The target is UPF0235 protein CMJ49_00520 from Planctomycetota.

Target sequence: MPTSPIQPTDTGITLHVKVIPNASRDQIVGPIGDAIKIKVTAPPEAGKANAAVRNLLARALDPPPRNITVQSGSSQPQKRIAVDNITPQQAAALLNLQ

Starting nanobody, numbered sequentially rather than by an antibody scheme: QVQLVESGGGLVQAGDSLRLSCAASGRTSIIFLIGWFRQALGKEREFVAVIIWNRGITYYTDSVKGRFTISRDNAKNTVYLQMNSLKPEDTAVYYCARSDYIDYERARDPSNYEYWGQGTQVTVSS

A model of the two together, with the target as the first chain:
């Protein structure tokens, strides 16, 4: 059984993602292993893909981008993203993971 | 690889109701927009209604607001357009369309949509 990509925190969740840069469009594809596959148009260079991921998750989950922080994996395709002011249950419903 | 199949069109009189269905099949993103566009003879395809699937948020063009309702059925992977109080100006081919592209500001723009059904004719007589 794959581990959930969503883990609770004191202020919200962390979300495990696998990011594909240089895609033709921004897209939240769905689960892959213990992560969510995300495509962004931004290139992989320093901070560009990370900013695109934060903005894309804000559109999908409706928190403002300031509530979304790349917690680890800044320079790697697999990243952990902190999302504040959302419950694990809310995030799972919005990501169709129930 | 998404396929969209519309049904429920027909010939009706002004004031009647119709319900359109759009059944989706194929592998898709978990977050997407799906909705309805229409094209009257001699006119460009225009936005009617859209739902943001994961959030349930809906948008309508002004001329159908209060008369048309878009809804979804997750279990059947189907979107519906309930069309009440139909008018002759609603006569058009109605298309189901889907976008996996998360750009809600272009939700009303047909160029934002990469998957289209074949269309179903709705004709409303006086």
């Amino acid at each position: 059984m794959p581990t959930s990509p969503i883990q609770p925190t004191d202020t919200g969740i962390t979300l495990h993602v696998k990011v594909i840069p240089n895609a033709s469009r921004d897209q939240i594809v769905g689960p892959i292993g213990d992560a969510i596959k995300i495509k962004v148009t931004a290139p992989p260079e320093a901070g560009k893909a990370n900013a695109a991921v934060r903005n894309l998750l804000a559109r999908a989950l409706d928190p403002p981008p300031r509530n979304i922080t790349v917690q680890s994996g800044s320079s790697q395709p697999q990243k952990r993203i902190a999302v504040d002011n959302i419950t694990p249950q809310q995030a799972a419903a919005l990501l169709n993971l129930q | 690889q998404v396929q969209l199949v519309e049904s429920g069109g027909g010939l009706v009189q002004a004031g009647d109701s119709l319900r359109l269905s759009c059944a989706a099949s194929g592998r898709t993103s978990i977050i997407f927009l799906i909705g309805w566009f229409r094209q009257a003879l001699g006119k460009e395809r225009e936005f009617v209604a859209v739902i943001i699937w994961n959030r349930g948020i809906t948008y309508y063009t002004d001329s159908v607001k209060g008369r048309f309702t878009i809804s979804r059925d997750n279990a059947k992977n189907t979107v519906y357009l309930q069309m009440n109080s139909l008018k002759p100006e609603d006569t058009a081919v109605y298309y189901c369309a889907r976008s996996d592209y998360i750009d809600y500001e272009r939700a009303r723009d047909p160029s934002n949509y990469e998957y289209w059904g074949q269309g179903t004719q709705v004709t409303v007589s006086s």

All structures and outcomes here are computed predictions, not measurements, and real binding may differ.

The first candidate puts valine in place of Ile31, in the binder's CDR1 loop, and binding is predicted to hold about steady. Isoleucine touches the target's Ile28 and Ala60, while valine, one carbon smaller, reaches only Ile28. The lost contact seems to cost little, but the swap is not kept.

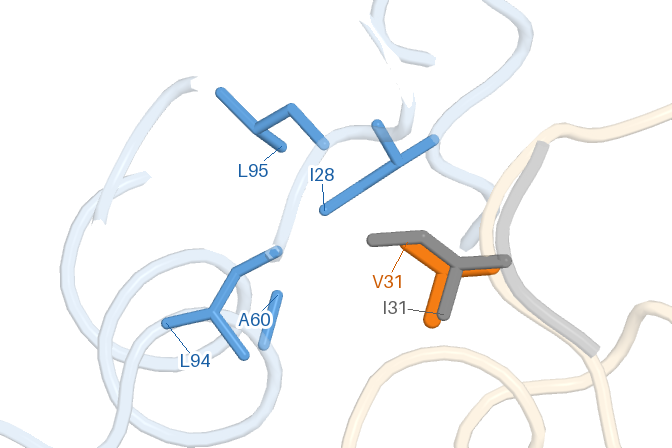
Valine in place of Ile31 near target Ile28 and Ala60, with the old side chain gray, the new one orange and target residues blue. Dashes in these pictures mark polar contacts in a single prediction; the text counts only contacts that most of the models share.

For the candidate with leucine in place of Asn54, in CDR2, the interface is expected to bind worse. Asparagine hydrogen bonds to the target's backbone at Ala60 and Leu94. Leucine is similar in size but has no polar group for those bonds, which may be why no reliable binding arrangement emerges. Asn54 stays.

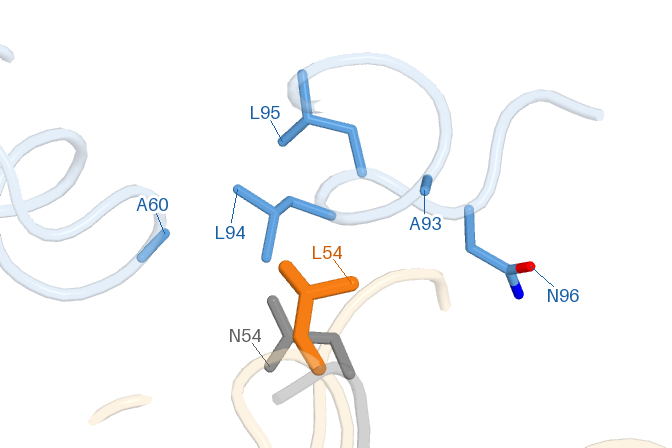
Leucine in place of Asn54, near target Ala60 and Leu94.

Next come tyrosine in place of Arg55 in CDR2 and threonine in place of Asp100 in CDR3. The predicted effect is a far looser hold. Arg55 forms a salt bridge with the target's Asp62 and a hydrogen bond to its Arg59 backbone, while Asp100 rests against target Gln27. The new complex cannot be modelled with confidence. Losing the charge pair is a plausible cause, though either swap could be responsible, and both are dropped.

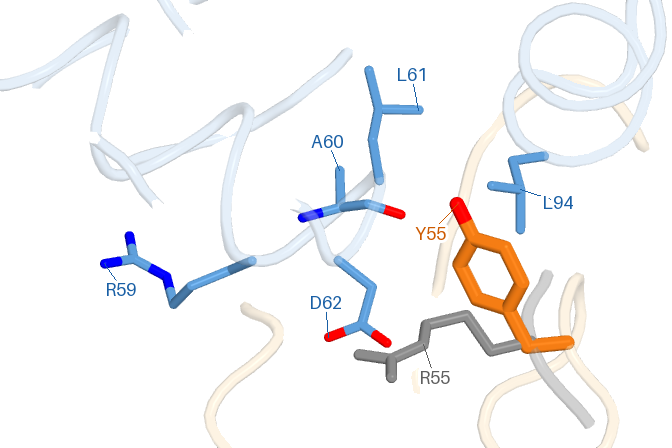
Tyrosine in place of Arg55, overlaid on the earlier pose near target Arg59 and Asp62.

Tryptophan in place of Tyr101, in CDR3, leaves the binder predicted to stick about as before. The larger ring keeps tyrosine's contact with target Arg25 and adds Asp26, whose backbone also gains a hydrogen bond with that of binder Ile102. The extra contacts bring no clear benefit, so the starting design stands.

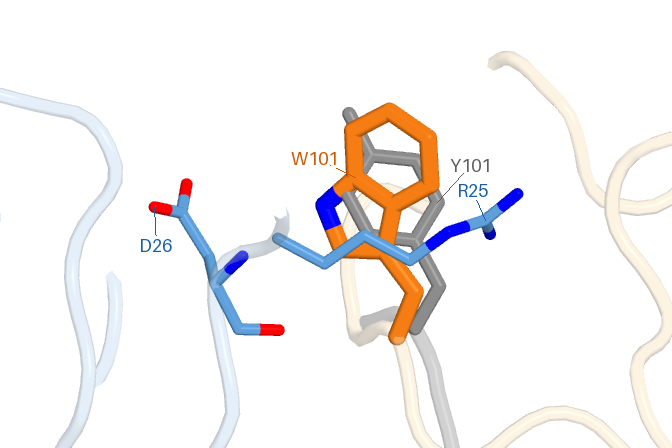
Tryptophan in place of Tyr101, beside target Arg25 and Asp26.

Arginine in place of Ser29 in CDR1, together with alanine in place of Ile102 in CDR3, is a large predicted step back. Ser29 lies against target Gln27, and Ile102 nestles against the target's Ile28, Leu56 and Arg59. With both changed, the binder's placement becomes uncertain. Alanine would give up much of that nonpolar contact, and arginine may crowd serine's spot, but this candidate cannot separate the two. Neither is kept.

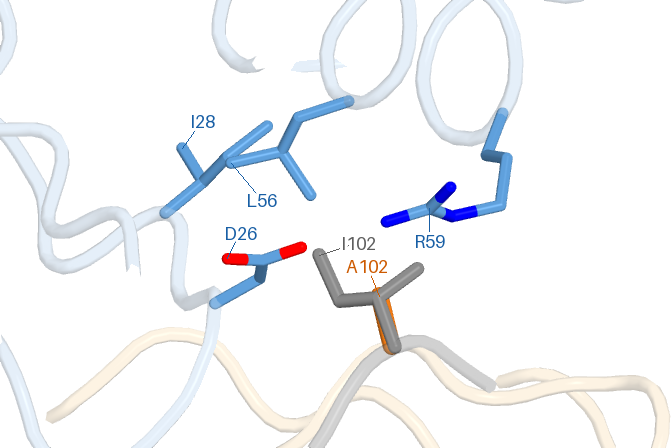
Alanine in place of Ile102, overlaid on the earlier pose near target Ile28, Leu56 and Arg59.

In the candidate with glutamate in place of Tyr104, in CDR3, modelled binding is weaker than in the best design so far. Tyrosine leans on Arg59 in a target helix. Glutamate might seem a natural partner for that positive charge, yet it yields no convincing complex, suggesting that the ring's broad face matters more. Tyrosine remains.

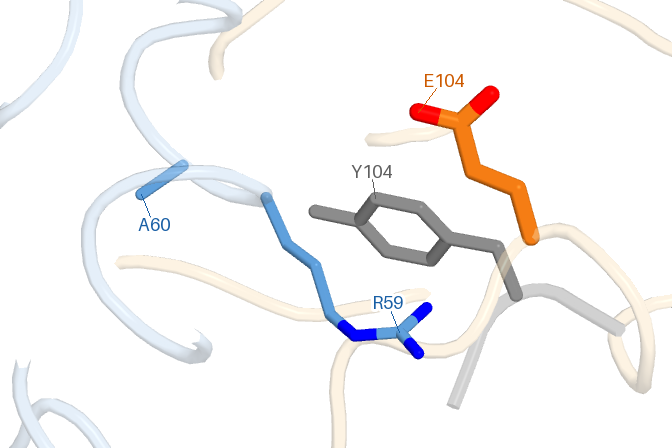
Glutamate in place of Tyr104, near target Arg59 and Ala60.

With lysine in place of the binder's Ile102, predicted binding falls sharply. Isoleucine's contacts with target Ile28, Leu56 and Arg59 give way to an uncertain arrangement. Lysine would bring a positive charge to a greasy patch beside an arginine, which probably explains the loss. The swap is discarded.

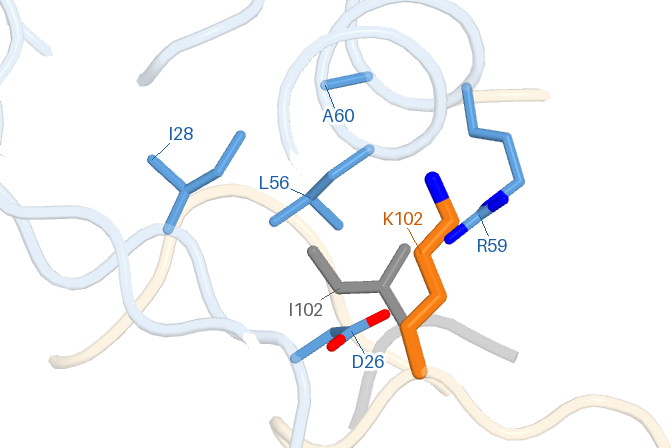
Lysine in place of Ile102, among target Ile28, Leu56 and Arg59.

For the candidate with serine in place of Tyr101, the interface is computed to bind better. Tyrosine lies against target Arg25, whereas serine only grazes Arg25 and Asp26, and binder Ile102 loses its contact with target Ile28. These contacts do not explain the gain, though a small polar residue may sit more easily beside this charged loop. This becomes the best design so far.

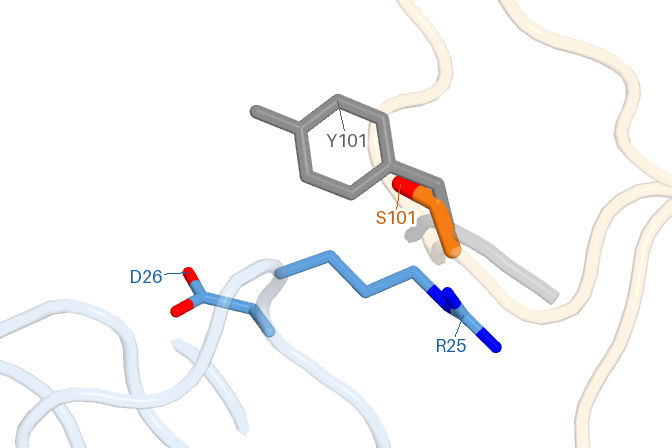
Serine in place of Tyr101, beside target Arg25 and Asp26.

Valine in place of Ile31 returns, now alongside Ser101, and the predicted hold is tighter. In this setting isoleucine touches only the target's Ile28, while valine reaches both Ile28 and Ala60, reversing the earlier pattern. Perhaps the binder now sits a little differently, so that a once neutral swap becomes useful. Val31 is carried forward.

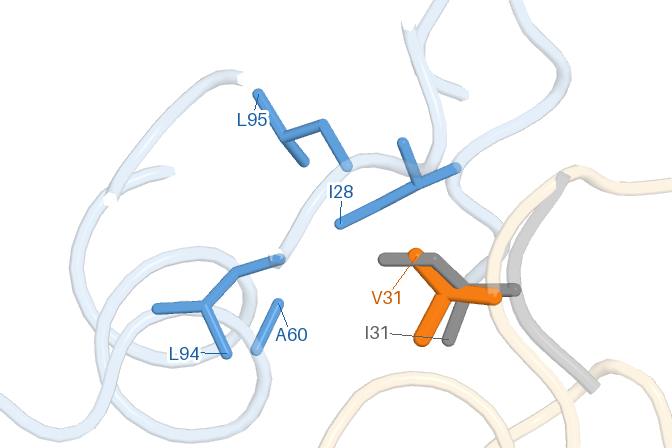
Valine in place of Ile31, near target Ile28, Ala60 and Leu95.

Arginine in place of Tyr104 is predicted to make the binder stick far less tightly. Tyrosine here both rests on target Arg59 and hydrogen bonds to its backbone. Arginine finds no lasting contact, plausibly because the two positive charges repel. Binder Asp100 gains a hydrogen bond to target Gln27, but binder Thr28 and Arg55 lose theirs to Gln27 and Arg59, respectively. The swap is left behind.

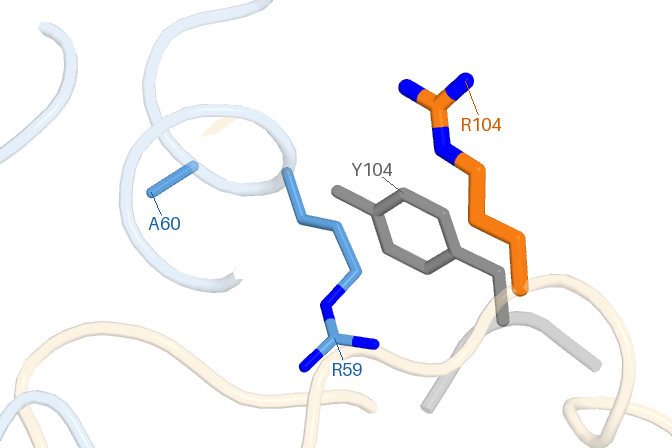
Arginine in place of Tyr104, near target Arg59 and Ala60.

Leucine in place of Ile30 in CDR1, paired with valine in place of Ile102, is a predicted improvement on the best design so far. Position 30 keeps its backbone hydrogen bonds with Ile28 and Val29 in a target strand. Its side chain trades the target's Val29 and Leu95 for Pro31 and Leu97, and its backbone gains a bond to target Asn96.

Val102 still touches target Leu56 and bonds to Arg59, but its packing shifts from Arg59 and Ala60 to Gln27, and it pairs backbones with target Asp26. Binder Tyr104 loses its hydrogen bond. Both swaps preserve nonpolar character while changing shape, which may improve the fit, and they go forward together.

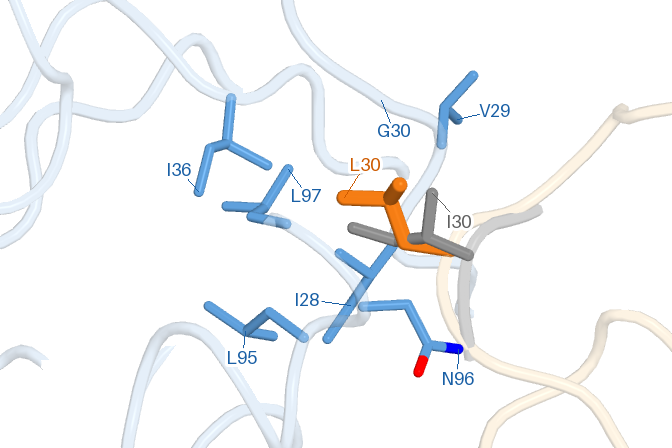
Leucine in place of Ile30, near target Ile28, Val29, Asn96 and Leu97.

In the candidate with isoleucine back in place of Leu30 and leucine in place of Ile52 in CDR2, computed binding is weaker. Position 30 returns to target Val29 and Leu95, giving up Pro31, Asn96 and Leu97. Binder Val31 gains target Ala60, but Asn54 loses its packing against target Leu94, and Val102 its links to target Asp26 and Gln27. Neither residue at 52 steadily touches the target, which points toward position 30, although an indirect effect is possible. Both swaps are dropped.

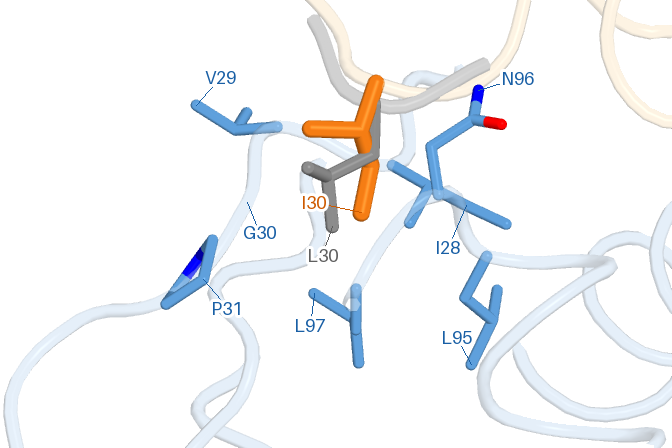
Isoleucine in place of Leu30, near target Val29, Pro31, Leu95 and Leu97.

With methionine in place of Asn54, binding is expected to drop. Methionine touches the target's Leu94 and Asn96 but cannot reproduce asparagine's hydrogen bonds to the Ala60 and Leu94 backbone. Elsewhere, binder Leu30 picks up target Val29, and binder Arg106 comes near the like-charged target Arg25. As with leucine, the missing hydrogen bonds are the likely problem, and Asn54 stays.

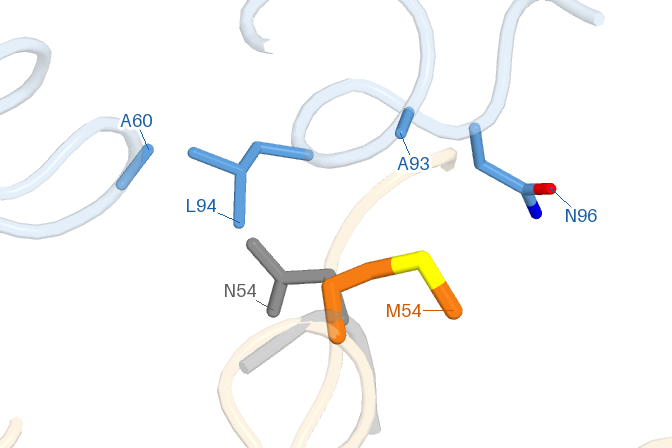
Methionine in place of Asn54, near target Ala60, Leu94 and Asn96.

The next swap is arginine in place of Ser29, this time alone, and the modelled hold is far looser. Serine tucks against target Gln27 and hydrogen bonds to the backbone of target Ile28. Arginine gives no dependable complex, probably because it is too bulky so close to the strand. It is rejected, and may well have contributed to the earlier loss alongside Ala102.

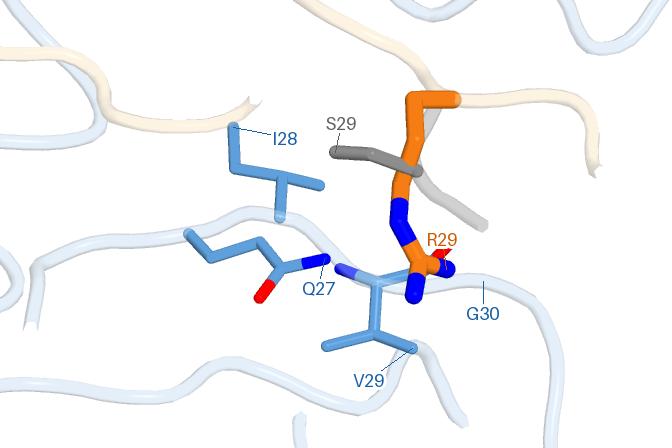
Arginine in place of Ser29, overlaid on the earlier pose near target Gln27, Ile28 and Val29.

Serine in place of the binder's Arg27 in CDR1, plus leucine in place of Tyr104, is predicted to make it stick far less tightly. Arg27 only brushes target Asn96, while Tyr104 lies against target Arg59. Losing the ring is the more tempting explanation, but with two swaps and no trustworthy structure, that remains a guess. Neither is retained.

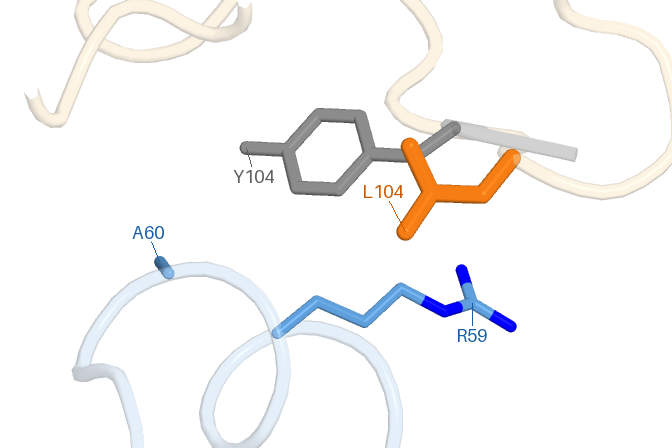
Leucine in place of Tyr104, near target Arg59 and Ala60.

Glycine in place of Thr28 in CDR1, with phenylalanine in place of Tyr104, is a predicted advance on the best design so far. Phenylalanine keeps a ring on target Arg59, shedding a hydroxyl that no longer bonds to the target. Glycine loses threonine's backbone hydrogen bond to target Gln27 and merely skims target Val29.

Nearby, binder Ser29 trades its packing on target Gln27 and its bond to Ile28 for a hydrogen bond to Gln27 and contact with Val29. Binder Leu30 also gains Val29 while losing its bond to target Asn96. Glycine's flexibility may let the loop resettle, but neither swap can be credited alone. Both are kept.

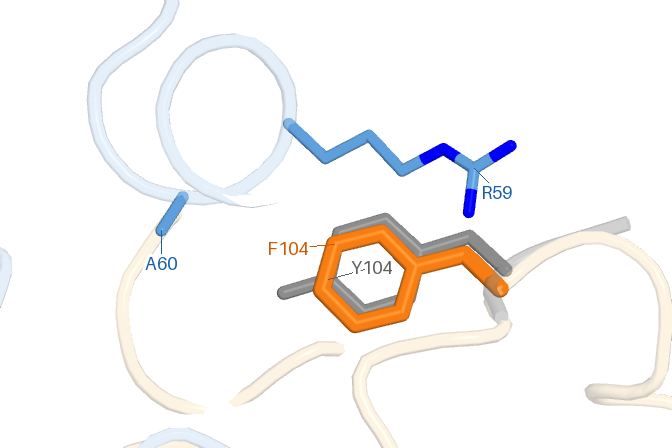
Phenylalanine in place of Tyr104, near target Arg59 and Ala60.

That candidate is the best overall, with far better predicted binding than the start. It carries Gly28, Leu30, Val31, Ser101, Val102 and Phe104.

Final sequence: QVQLVESGGGLVQAGDSLRLSCAASGRGSLVFLIGWFRQALGKEREFVAVIIWNRGITYYTDSVKGRFTISRDNAKNTVYLQMNSLKPEDTAVYYCARSDSVDFERARDPSNYEYWGQGTQVTVSS

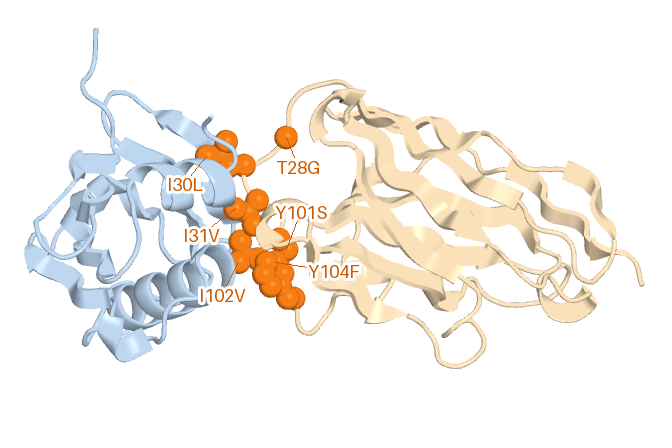
The whole final complex, with the target pale blue, the binder pale orange and side chains that differ from the start as orange spheres.

The predictions favor a binder that grips both the target's strand from Gln27 to Pro31 and its helix around Leu56 and Arg59. In CDR1, that means backbone pairing at position 30, apparently best with leucine, flanked by a small serine at 29 and a compact nonpolar residue at 31. In CDR2, they favor polar partners: Asn54 bonding to the target's backbone, and Arg55 pairing with target Asp62, though Arg55 is never changed alone.

In CDR3, they favor small, polar serine at 101, a branched nonpolar side chain at 102 and an aromatic ring at 104 against target Arg59. In the final model, the binder's Ser99, Asn112 and Glu114 also offer hydrogen bonds and a salt bridge to target Arg25, although their importance is untested.

The swaps to avoid, by these predictions, are long positive side chains at 29, 102 or 104, glutamate at 104, and nonpolar replacements for Asn54. The modelled gains come from keeping or trimming side-chain size and adjusting shape, and more contact alone does not guarantee a better predicted hold.